# Side-chain replacements in a minibinder against ferredoxin

A tryptophan in a loop of the target, ferredoxin, lay against three residues of one binder helix. The site around it included a methionine-bearing loop and a helical stretch of hydrophobic side chains and lysines.

Target sequence: MPNVEAPVVGKDALGRPVKDLSVVPWWGVERKEIEWYPKINYDICAGCGICFVTCGRRVFDWDSEEGKPVVARPYNCMVGCNTCAMICPCDAIEFPPKEYIKKWVAKGRVTKKAFEIVSQITKKSNMSEEEITATPDQDPPKKG

Starting minibinder, 80 residues: SSDRNERFLYYSREFFKFLFDNGKETEDDKIVREFLKKFGISKREMKSLMDDFARDNKDDEEYMDIYGLVKVNMRDVLNQ

Co-folded model of the target and the binder:
Amino acid sequence: MPNVEAPVVGKDALGRPVKDLSVVPWWGVERKEIEWYPKINYDICAGCGICFVTCGRRVFDWDSEEGKPVVARPYNCMVGCNTCAMICPCDAIEFPPKEYIKKWVAKGRVTKKAFEIVSQITKKSNMSEEEITATPDQDPPKKG
Amino acid sequence: SSDRNERFLYYSREFFKFLFDNGKETEDDKIVREFLKKFGISKREMKSLMDDFARDNKDDEEYMDIYGLVKVNMRDVLNQ
Repeated sequence: MPNVEAPVVGKDALGRPVKDLSVVPWWGVERKEIEWYPKINYDICAGCGICFVTCGRRVFDWDSEEGKPVVARPYNCMVGCNTCAMICPCDAIEFPPKEYIKKWVAKGRVTKKAFEIVSQITKKSNMSEEEITATPDQDPPKKG
Repeated sequence: SSDRNERFLYYSREFFKFLFDNGKETEDDKIVREFLKKFGISKREMKSLMDDFARDNKDDEEYMDIYGLVKVNMRDVLNQ
């Protein structure tokens, strides 16, 4: 199946290239229908910038005048990812509960779609199931 | 390596099949633990395969969607 490729649309405050990932469907669902992205509590945020520096999807950018991160590209966020909340030293970042994603998985029949796609990919493998799951061969000691 | 990426894809396929066959469109921690036990793969090895797969395929959007779906289902169990 053809993949929707995300275009590069600019650079962030560190000069890193930024893709628009909002145009890539998540398992056939338009990304912008899924409200999964970080929200920053600015009453708690210390402005350390760790979330901005570390997010590989460039969800955050930097407000140099206020010295704080901004959620510049919420729909670049990987659905289900909460790494920025887990690493935030002030616990200033919140996400919806995981149950929100479970509703989208069920509504979109995502588990079945994922099984079908991975099954197609694995049919092209040169490795047999025995090779994939085998333990290394070890000859037993021979008895004379 | 490509062999470890193929192992991740095999276990991902079987995991999605396991969820689907058990009438689950979503996961819970019990189902994840049952899967790992049935297929004889430890939490540590599964996490290792996932880490390698994400590193090797970070620029492939389809592969990262597969990775992300496995991650959201398993991360609570794998981090315990």

All structures and outcomes here were computed, and none was checked by experiment. The binder met the target mainly through helices 1 and 4. Each round made two replacements in the best design so far, called the template, and was judged against it.

Round 1. Relative to the template, K17F+T26W made the predicted interaction much weaker. Binder K17 in helix 1 had rested on target F115, and binder T26, in a loop, on target K102 and V105. The variant could not be placed reliably on the target, so its contacts could not show which aromatic residue was responsible. The starting design remained the template.

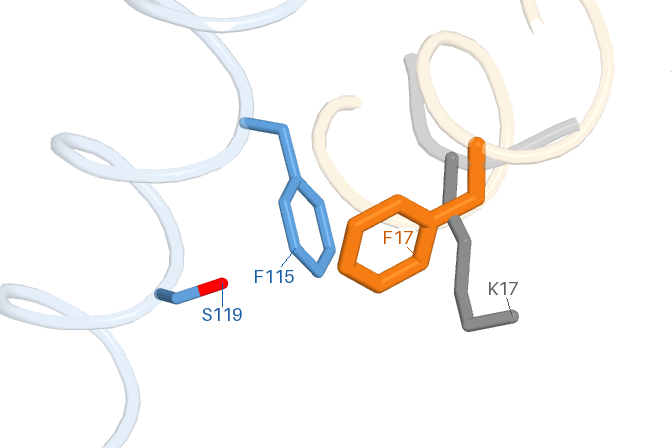
K17F near target F115 and S119, with the variant laid onto the earlier design's pose, the old side chain in gray, the new one in orange and target residues in blue. Dashes in these pictures mark polar contacts in a single prediction; a bond that most other predictions lack is treated as absent in the text.

Round 2. The prediction for L9I+E25H was a setback. In helix 1, binder L9 had touched target V118, whereas I9 touched I121. Binder loop residue E25 had lain against target A106 and hydrogen-bonded through its backbone to T111, but H25 held no lasting contact. Binder T26 and E27 also lost contacts with target K102, suggesting that the loop had loosened. Neither replacement was kept.

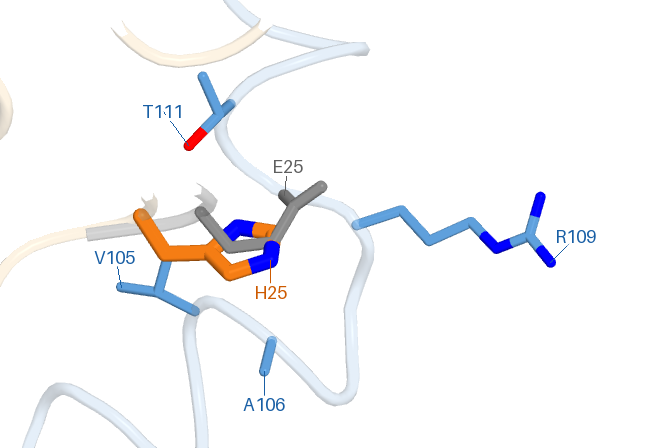
E25H with target V105, A106, R109 and T111.

Round 3. D3Y+F20L was a gain for predicted binding. At the start of helix 1, binder D3 had touched target M127, while Y3 formed a hydrogen bond to the backbone of target E131. Farther along, binder F20 had met only target K112, while L20 reached T111, K112 and F115. Leucine may have fitted that surface more closely than the flat ring, although the two effects were not separated. The variant became the template.

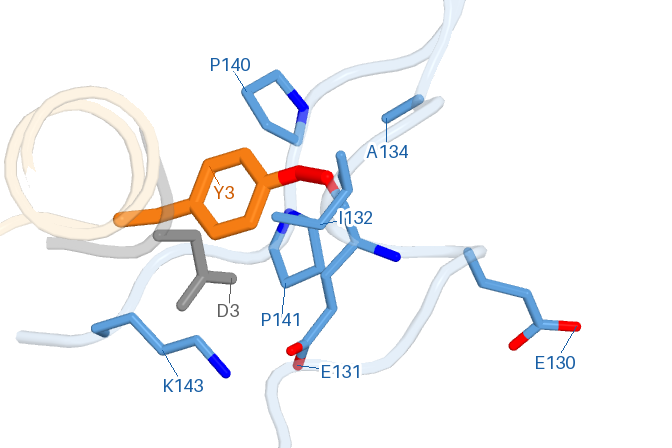
D3Y with target E130, E131, I132 and A134.

Round 4. K17Y+E62W made the modelled interaction much weaker than the template's and was dropped. Binder K17 had contacted target F115, and binder E62 in helix 4 had contacted target I117. No dependable arrangement of the new complex emerged. As in round 1, an aromatic ring at position 17 accompanied a large loss, which cast suspicion on it, but each variant also carried a new tryptophan.

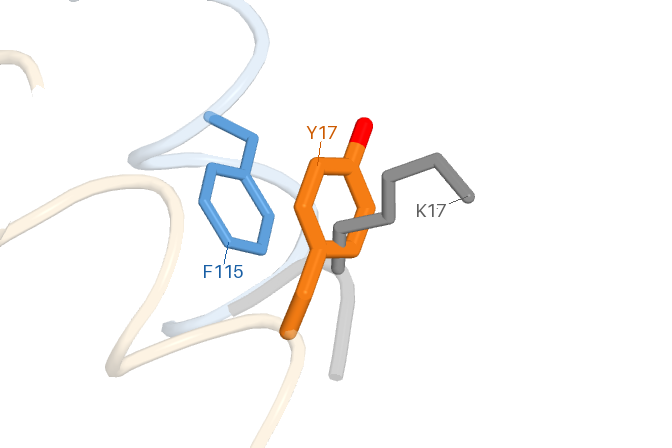
K17Y beside target F115.

Round 5. M64L+L69N amounted to a large predicted setback. In helix 4, binder M64 had leaned on target M78, and L64 found no stable partner. Binder L69 had sat against target W27 and V110, whereas N69 only grazed V105, V110 and T111. Binder I66 also lost target W27, and binder K71 and R75 lost hydrogen bonds to target T83 and G80. A polar amide probably suited this hydrophobic patch poorly, though the change at 64 may have contributed. The template stood.

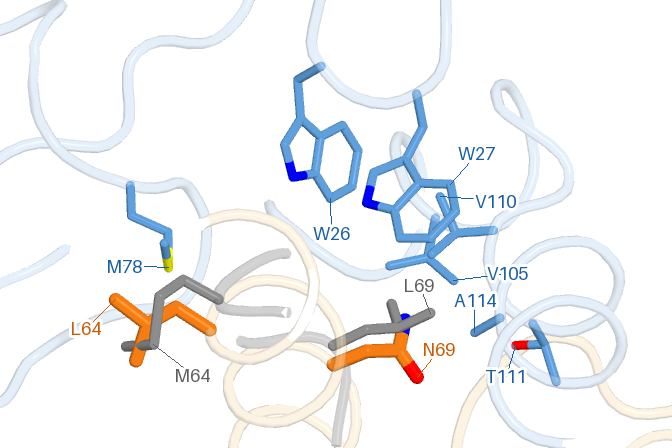
M64L+L69N with target W27, M78, V105, V110 and T111.

Round 6. Y3E+L19M was neutral for predicted binding and was not adopted. Binder E3 touched target M127 in place of the tyrosine's hydrogen bond to the E131 backbone. Late in helix 1, binder M19 lay on target T111 just as L19 had. The tyrosine's bond therefore seemed dispensable, and methionine seemed an adequate hydrophobic substitute for leucine.

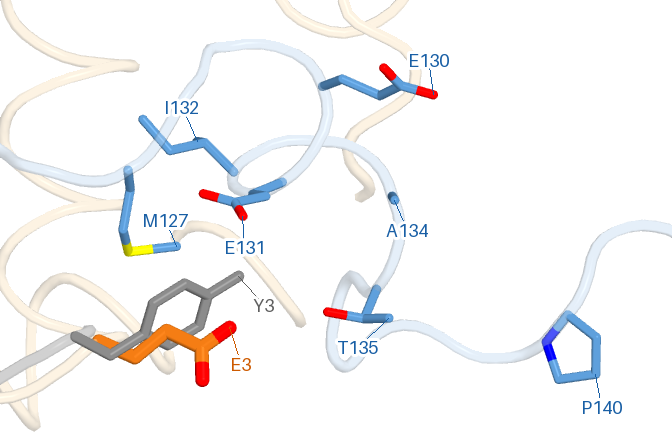
Y3E with target M127, E131 and I132.

Round 7. Relative to the template, R13I+Y67V weakened the computed interaction. In mid-helix 1, binder I13 kept the arginine's contacts with target F115, V118 and S119 but could not supply its hydrogen bond to T122. In helix 4, binder Y67 had reached target M78, which the shorter valine did not. Binder F16 and E62 also lost target V118 and I117, respectively. With losses on both helices, the cost could not be assigned to one replacement, and both were set aside.

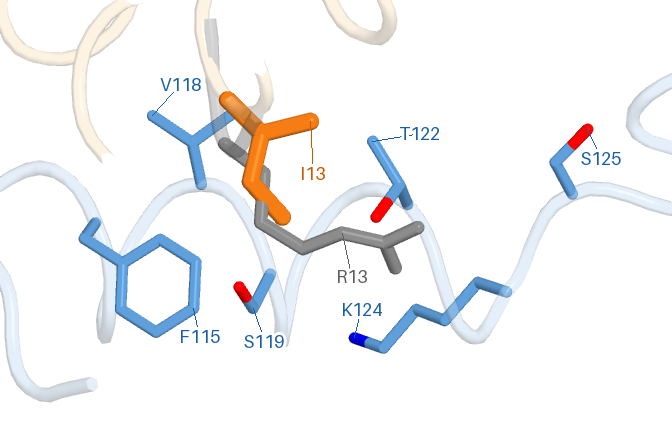
R13I with target F115, V118, S119 and T122.

Round 8. The prediction for L20F+R75E was an improvement. In helix 4, binder R75 had hydrogen-bonded to the backbone of target G80 and touched N82. E75 instead formed a salt bridge with target K98, and binder D28 gained another with target K102. Binder position 20 fell back from target T111, K112 and F115 to K112 alone. Better charge pairing was thus the likelier source of the gain, although R75E was not tested alone. Both replacements entered the template.

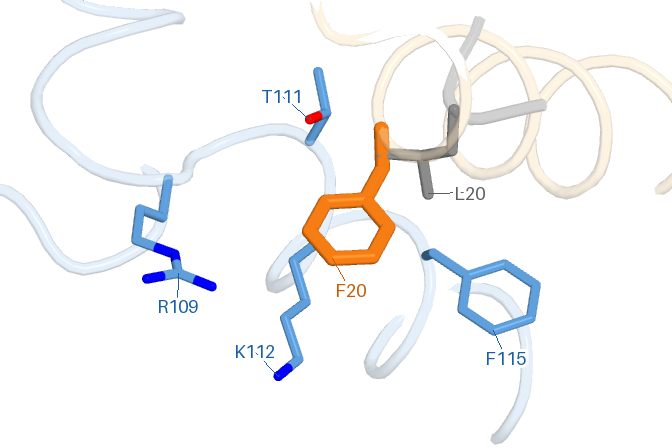
L20F with target T111, K112 and F115.

Round 9. R13K+F16Q was binding-neutral in the prediction. Binder K13 retained target F115, V118 and S119 without the arginine's hydrogen bond to T122, suggesting that loss of this bond alone did not explain round 7. One turn along helix 1, binder Q16 kept the phenylalanine's contacts with target A114 and F115 but lost V118. A new hydrogen bond from binder Y10 to target E129 may have offset the losses. The template was unchanged.

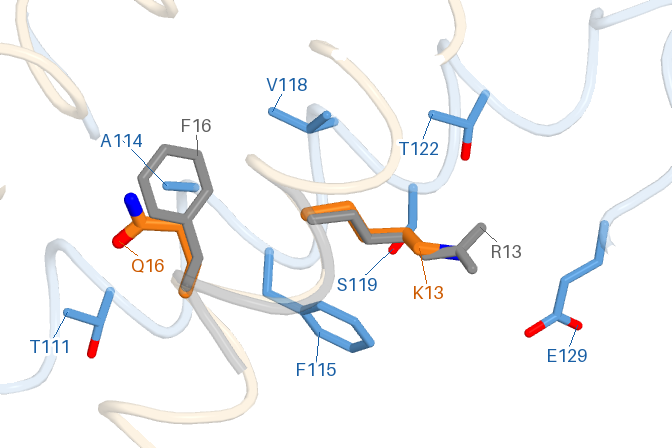
R13K+F16Q with target A114, F115, V118, S119 and T122.

Round 10. F20L+G68Y made the predicted interaction stronger than the template's. Binder G68 in helix 4, lacking a side chain, had only brushed target M78, whereas Y68 lay across M78, G80 and C81. Binder L20 again added target T111 and F115 to the K112 contact, and binder D59 gained a backbone-to-backbone hydrogen bond with target N3. Both replacements broadened the packing and either could have helped. Both were carried forward.

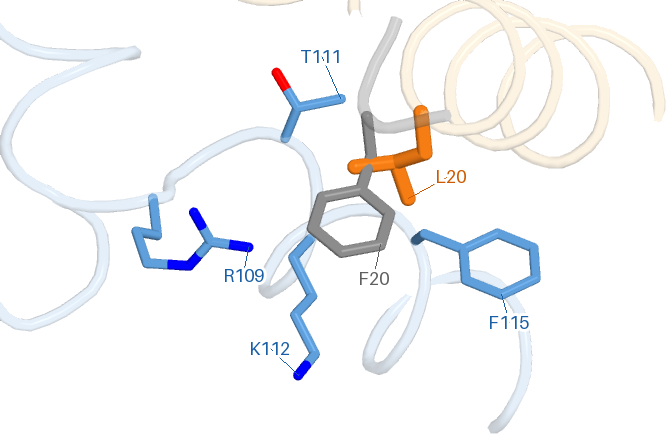
F20L with target T111, K112 and F115.

Round 11. Y3E+Y10K came out as a neutral change in predicted binding. Binder Y3 had rested on target M127 in this template, and E3 scarcely reached it. In helix 1, binder Y10 had hydrogen-bonded to target E129 and contacted I132 and T133. K10 instead lay along T122, M127 and I132 and bonded to the M127 backbone. One set of contacts apparently stood in for the other, and the pair was not kept.

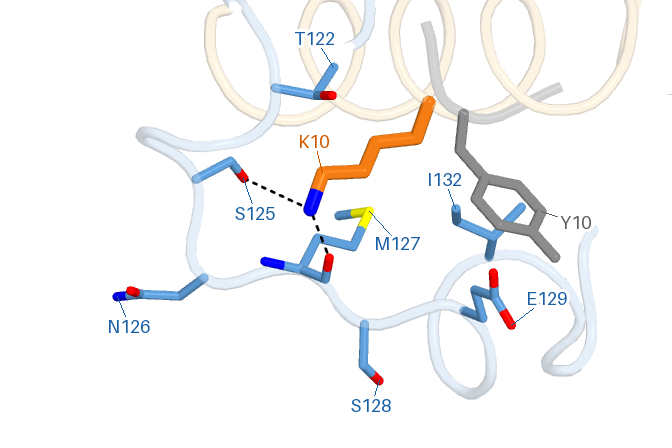
Y10K with target T122, M127, E129 and I132.

Round 12. R13S+Y68L was neutral for computed binding, so the template stayed. Binder S13 retained only target V118, giving up F115, S119 and the bond to T122, which suggested that the arginine contributed less than its reach implied. Binder L68 covered target M78, G80 and C81 as the tyrosine had, so an aromatic ring seemed unnecessary there.

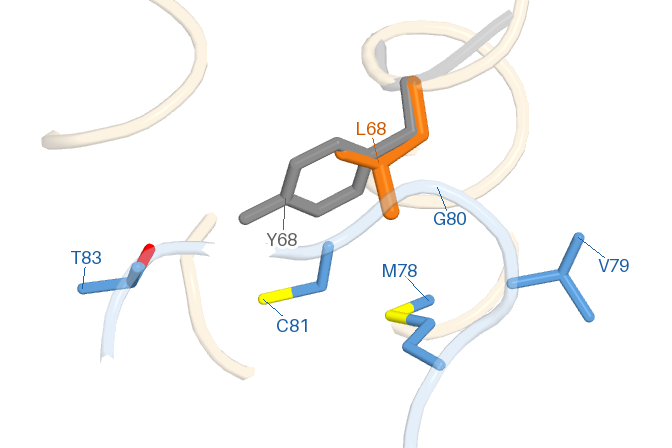
Y68L with target M78, G80 and C81.

Round 13. Relative to the template, I66W+D76Y made the modelled interaction much weaker. In helix 4, binder W66 kept the isoleucine's contacts with target W27 and V118 and added A114. However, binder F16 lost target A114 and V118, and binder L9 lost V118, as though the large indole had crowded helix 1 away. Binder D76 had formed a salt bridge with target K98, which the uncharged Y76 hardly touched. Crowding, the lost charge pair or both could explain the result, and neither replacement was retained.

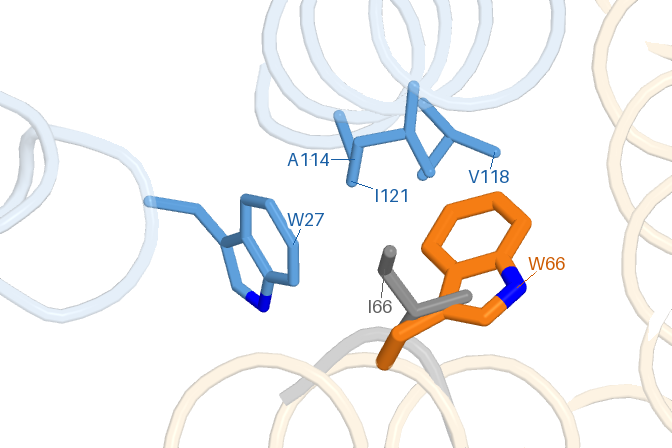
I66W with target W27, A114, V118 and I121.

Round 14. The computed result for L20D+E62G was a setback. Binder D20 hydrogen-bonded to target T111 and still touched K112, but lacked the leucine's contact with F115. Binder G62 gave up the glutamate's contact with target I117 and only skimmed the target's N terminus. New salt bridges from binder E61 and D65 to target K19 and R57 apparently did not make up for the lost packing. Glycine may also have made helix 4 less stable. The variant was dropped.

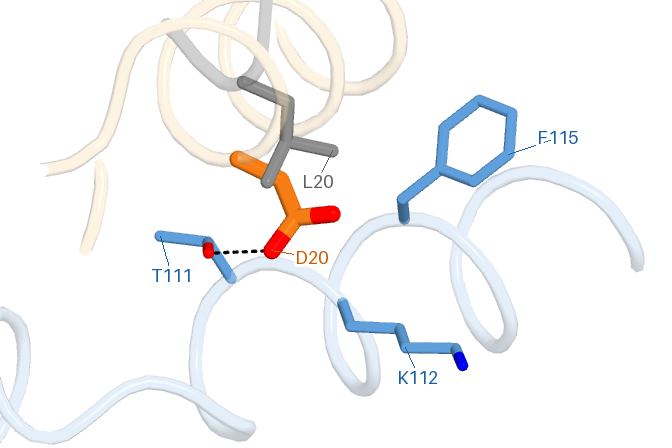
L20D with target T111, K112 and F115.

Round 15. Y3L+D59L was predicted to be binding-neutral. Binder L3 met target M127 as Y3 had. In the loop before helix 4, binder L59 preserved the aspartate's backbone hydrogen bond to target N3 and added a contact with P2. Because that bond used main-chain atoms, it plausibly depended little on the side chain. The template was retained.

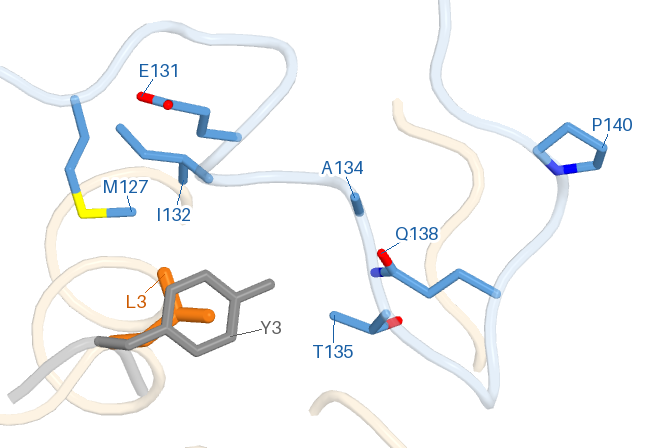
Y3L with target M127, E131 and I132.

Round 16. E6L+D59K left the predicted interaction about as strong as the template's and was not adopted. Early in helix 1, binder E6 had hydrogen-bonded to target S125 and touched M127, while L6 touched both without the bond. Binder K59 kept the backbone link to target N3 despite the reversed charge. Both positions appeared tolerant of quite different chemistry.

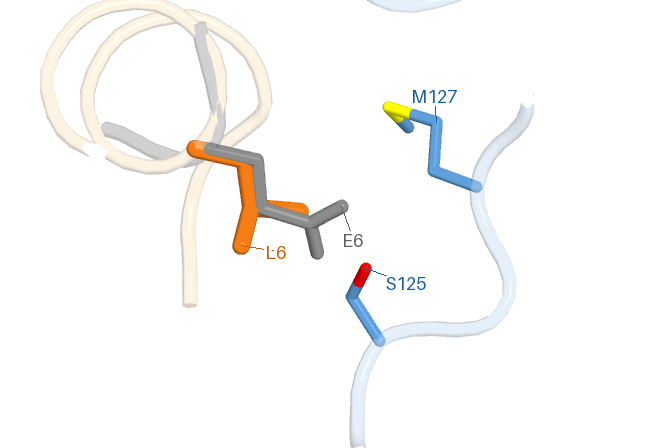
E6L with target S125 and M127.

Round 17. Y63Q+L69F was a large setback in the prediction. In helix 4, binder Y63 had lain on target I121, and Q63 made no persistent contact. Binder L69 had met target W27 and V110, whereas F69 contacted V105, V110, T111 and A114 but not W27. Binder D59 and E61 also lost their hold on target N3, V4 and V24. As in round 5, position 69 had left the tryptophan, suggesting that shape mattered as well as hydrophobicity, though both rounds removed a second contact too. The template stood.

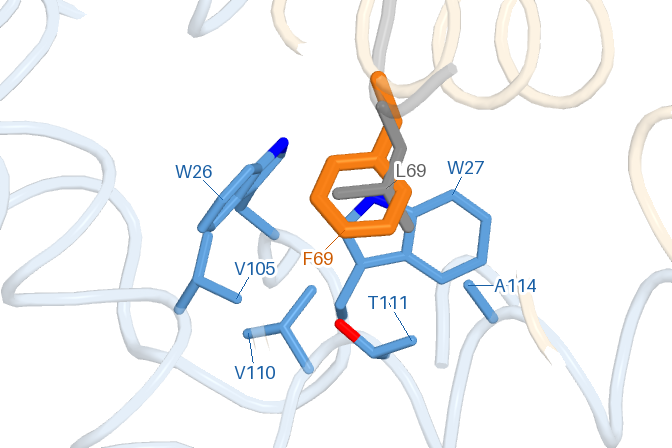
L69F with target W27, V105, V110, T111 and A114.

Round 18. E6N+Y68V was a loss for predicted binding and was not kept. Binder N6 still touched target M127 but lacked the hydrogen bond to S125. Binder V68 reached only target G80, where the tyrosine had also covered M78 and C81. Since the S125 bond had gone without evident cost in round 16, the likelier cause was valine, which is shorter than the tolerated leucine and less suited to a helix.

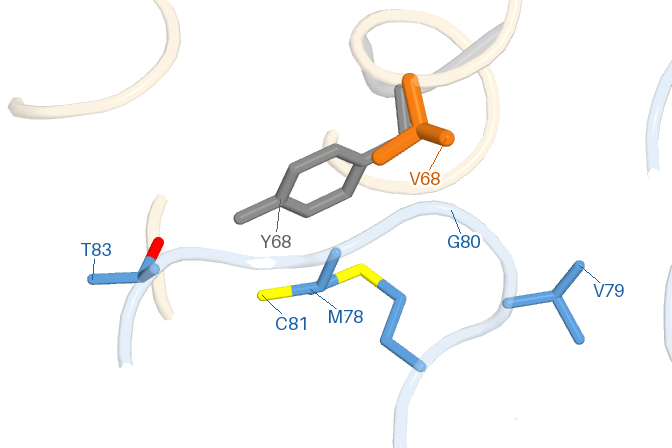
Y68V with target M78, G80 and C81.

The best design overall was the template from round 10, which differed from the start by D3Y+F20L+G68Y+R75E. Its predicted binding ranked far above that of the starting design, and its interface was modelled with confidence.

Final sequence: SSYRNERFLYYSREFFKFLLDNGKETEDDKIVREFLKKFGISKREMKSLMDDFARDNKDDEEYMDIYYLVKVNMEDVLNQ

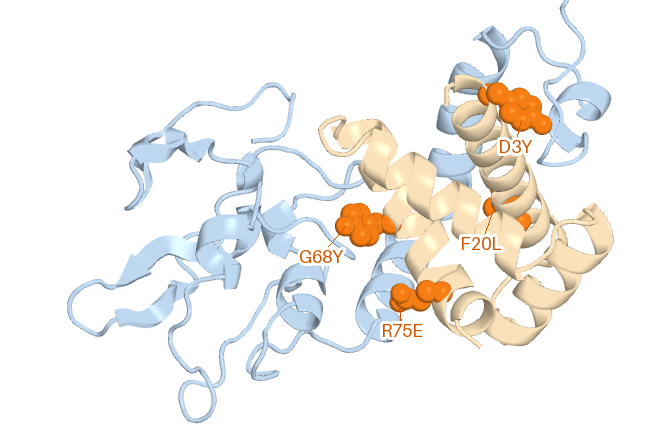
The whole final complex, with the target in pale blue, the binder in pale orange and the side chains that differ from the start as orange spheres.

Against this target, the predictions favored medium-sized aliphatic side chains at the hydrophobic contacts: binder I66 and L69 against target W27, and binder L20 against target T111, K112 and F115. They also favored tyrosine or leucine at binder position 68, long enough to span target M78, G80 and C81, and acidic residues at binder positions 75 and 76 facing target K98. The best design kept binder K17 on target F115 and binder E62, Y63 and M64 on target I117, I121 and M78, respectively. Binder positions 3, 6, 10, 13, 16, 19 and 59 each accepted at least one alternative with little net change.

The predictions disfavored aromatic residues at binder positions 17, 66 and 69, asparagine at 69, aspartate at 20, valine at 68, and changes that loosened the loop around 25 to 27. Because replacements always came in pairs, each of these preferences remained an inference. Overall, the predictions favored closely fitted hydrophobic side chains on both helices, with negative charge beside the target's K98 and K102.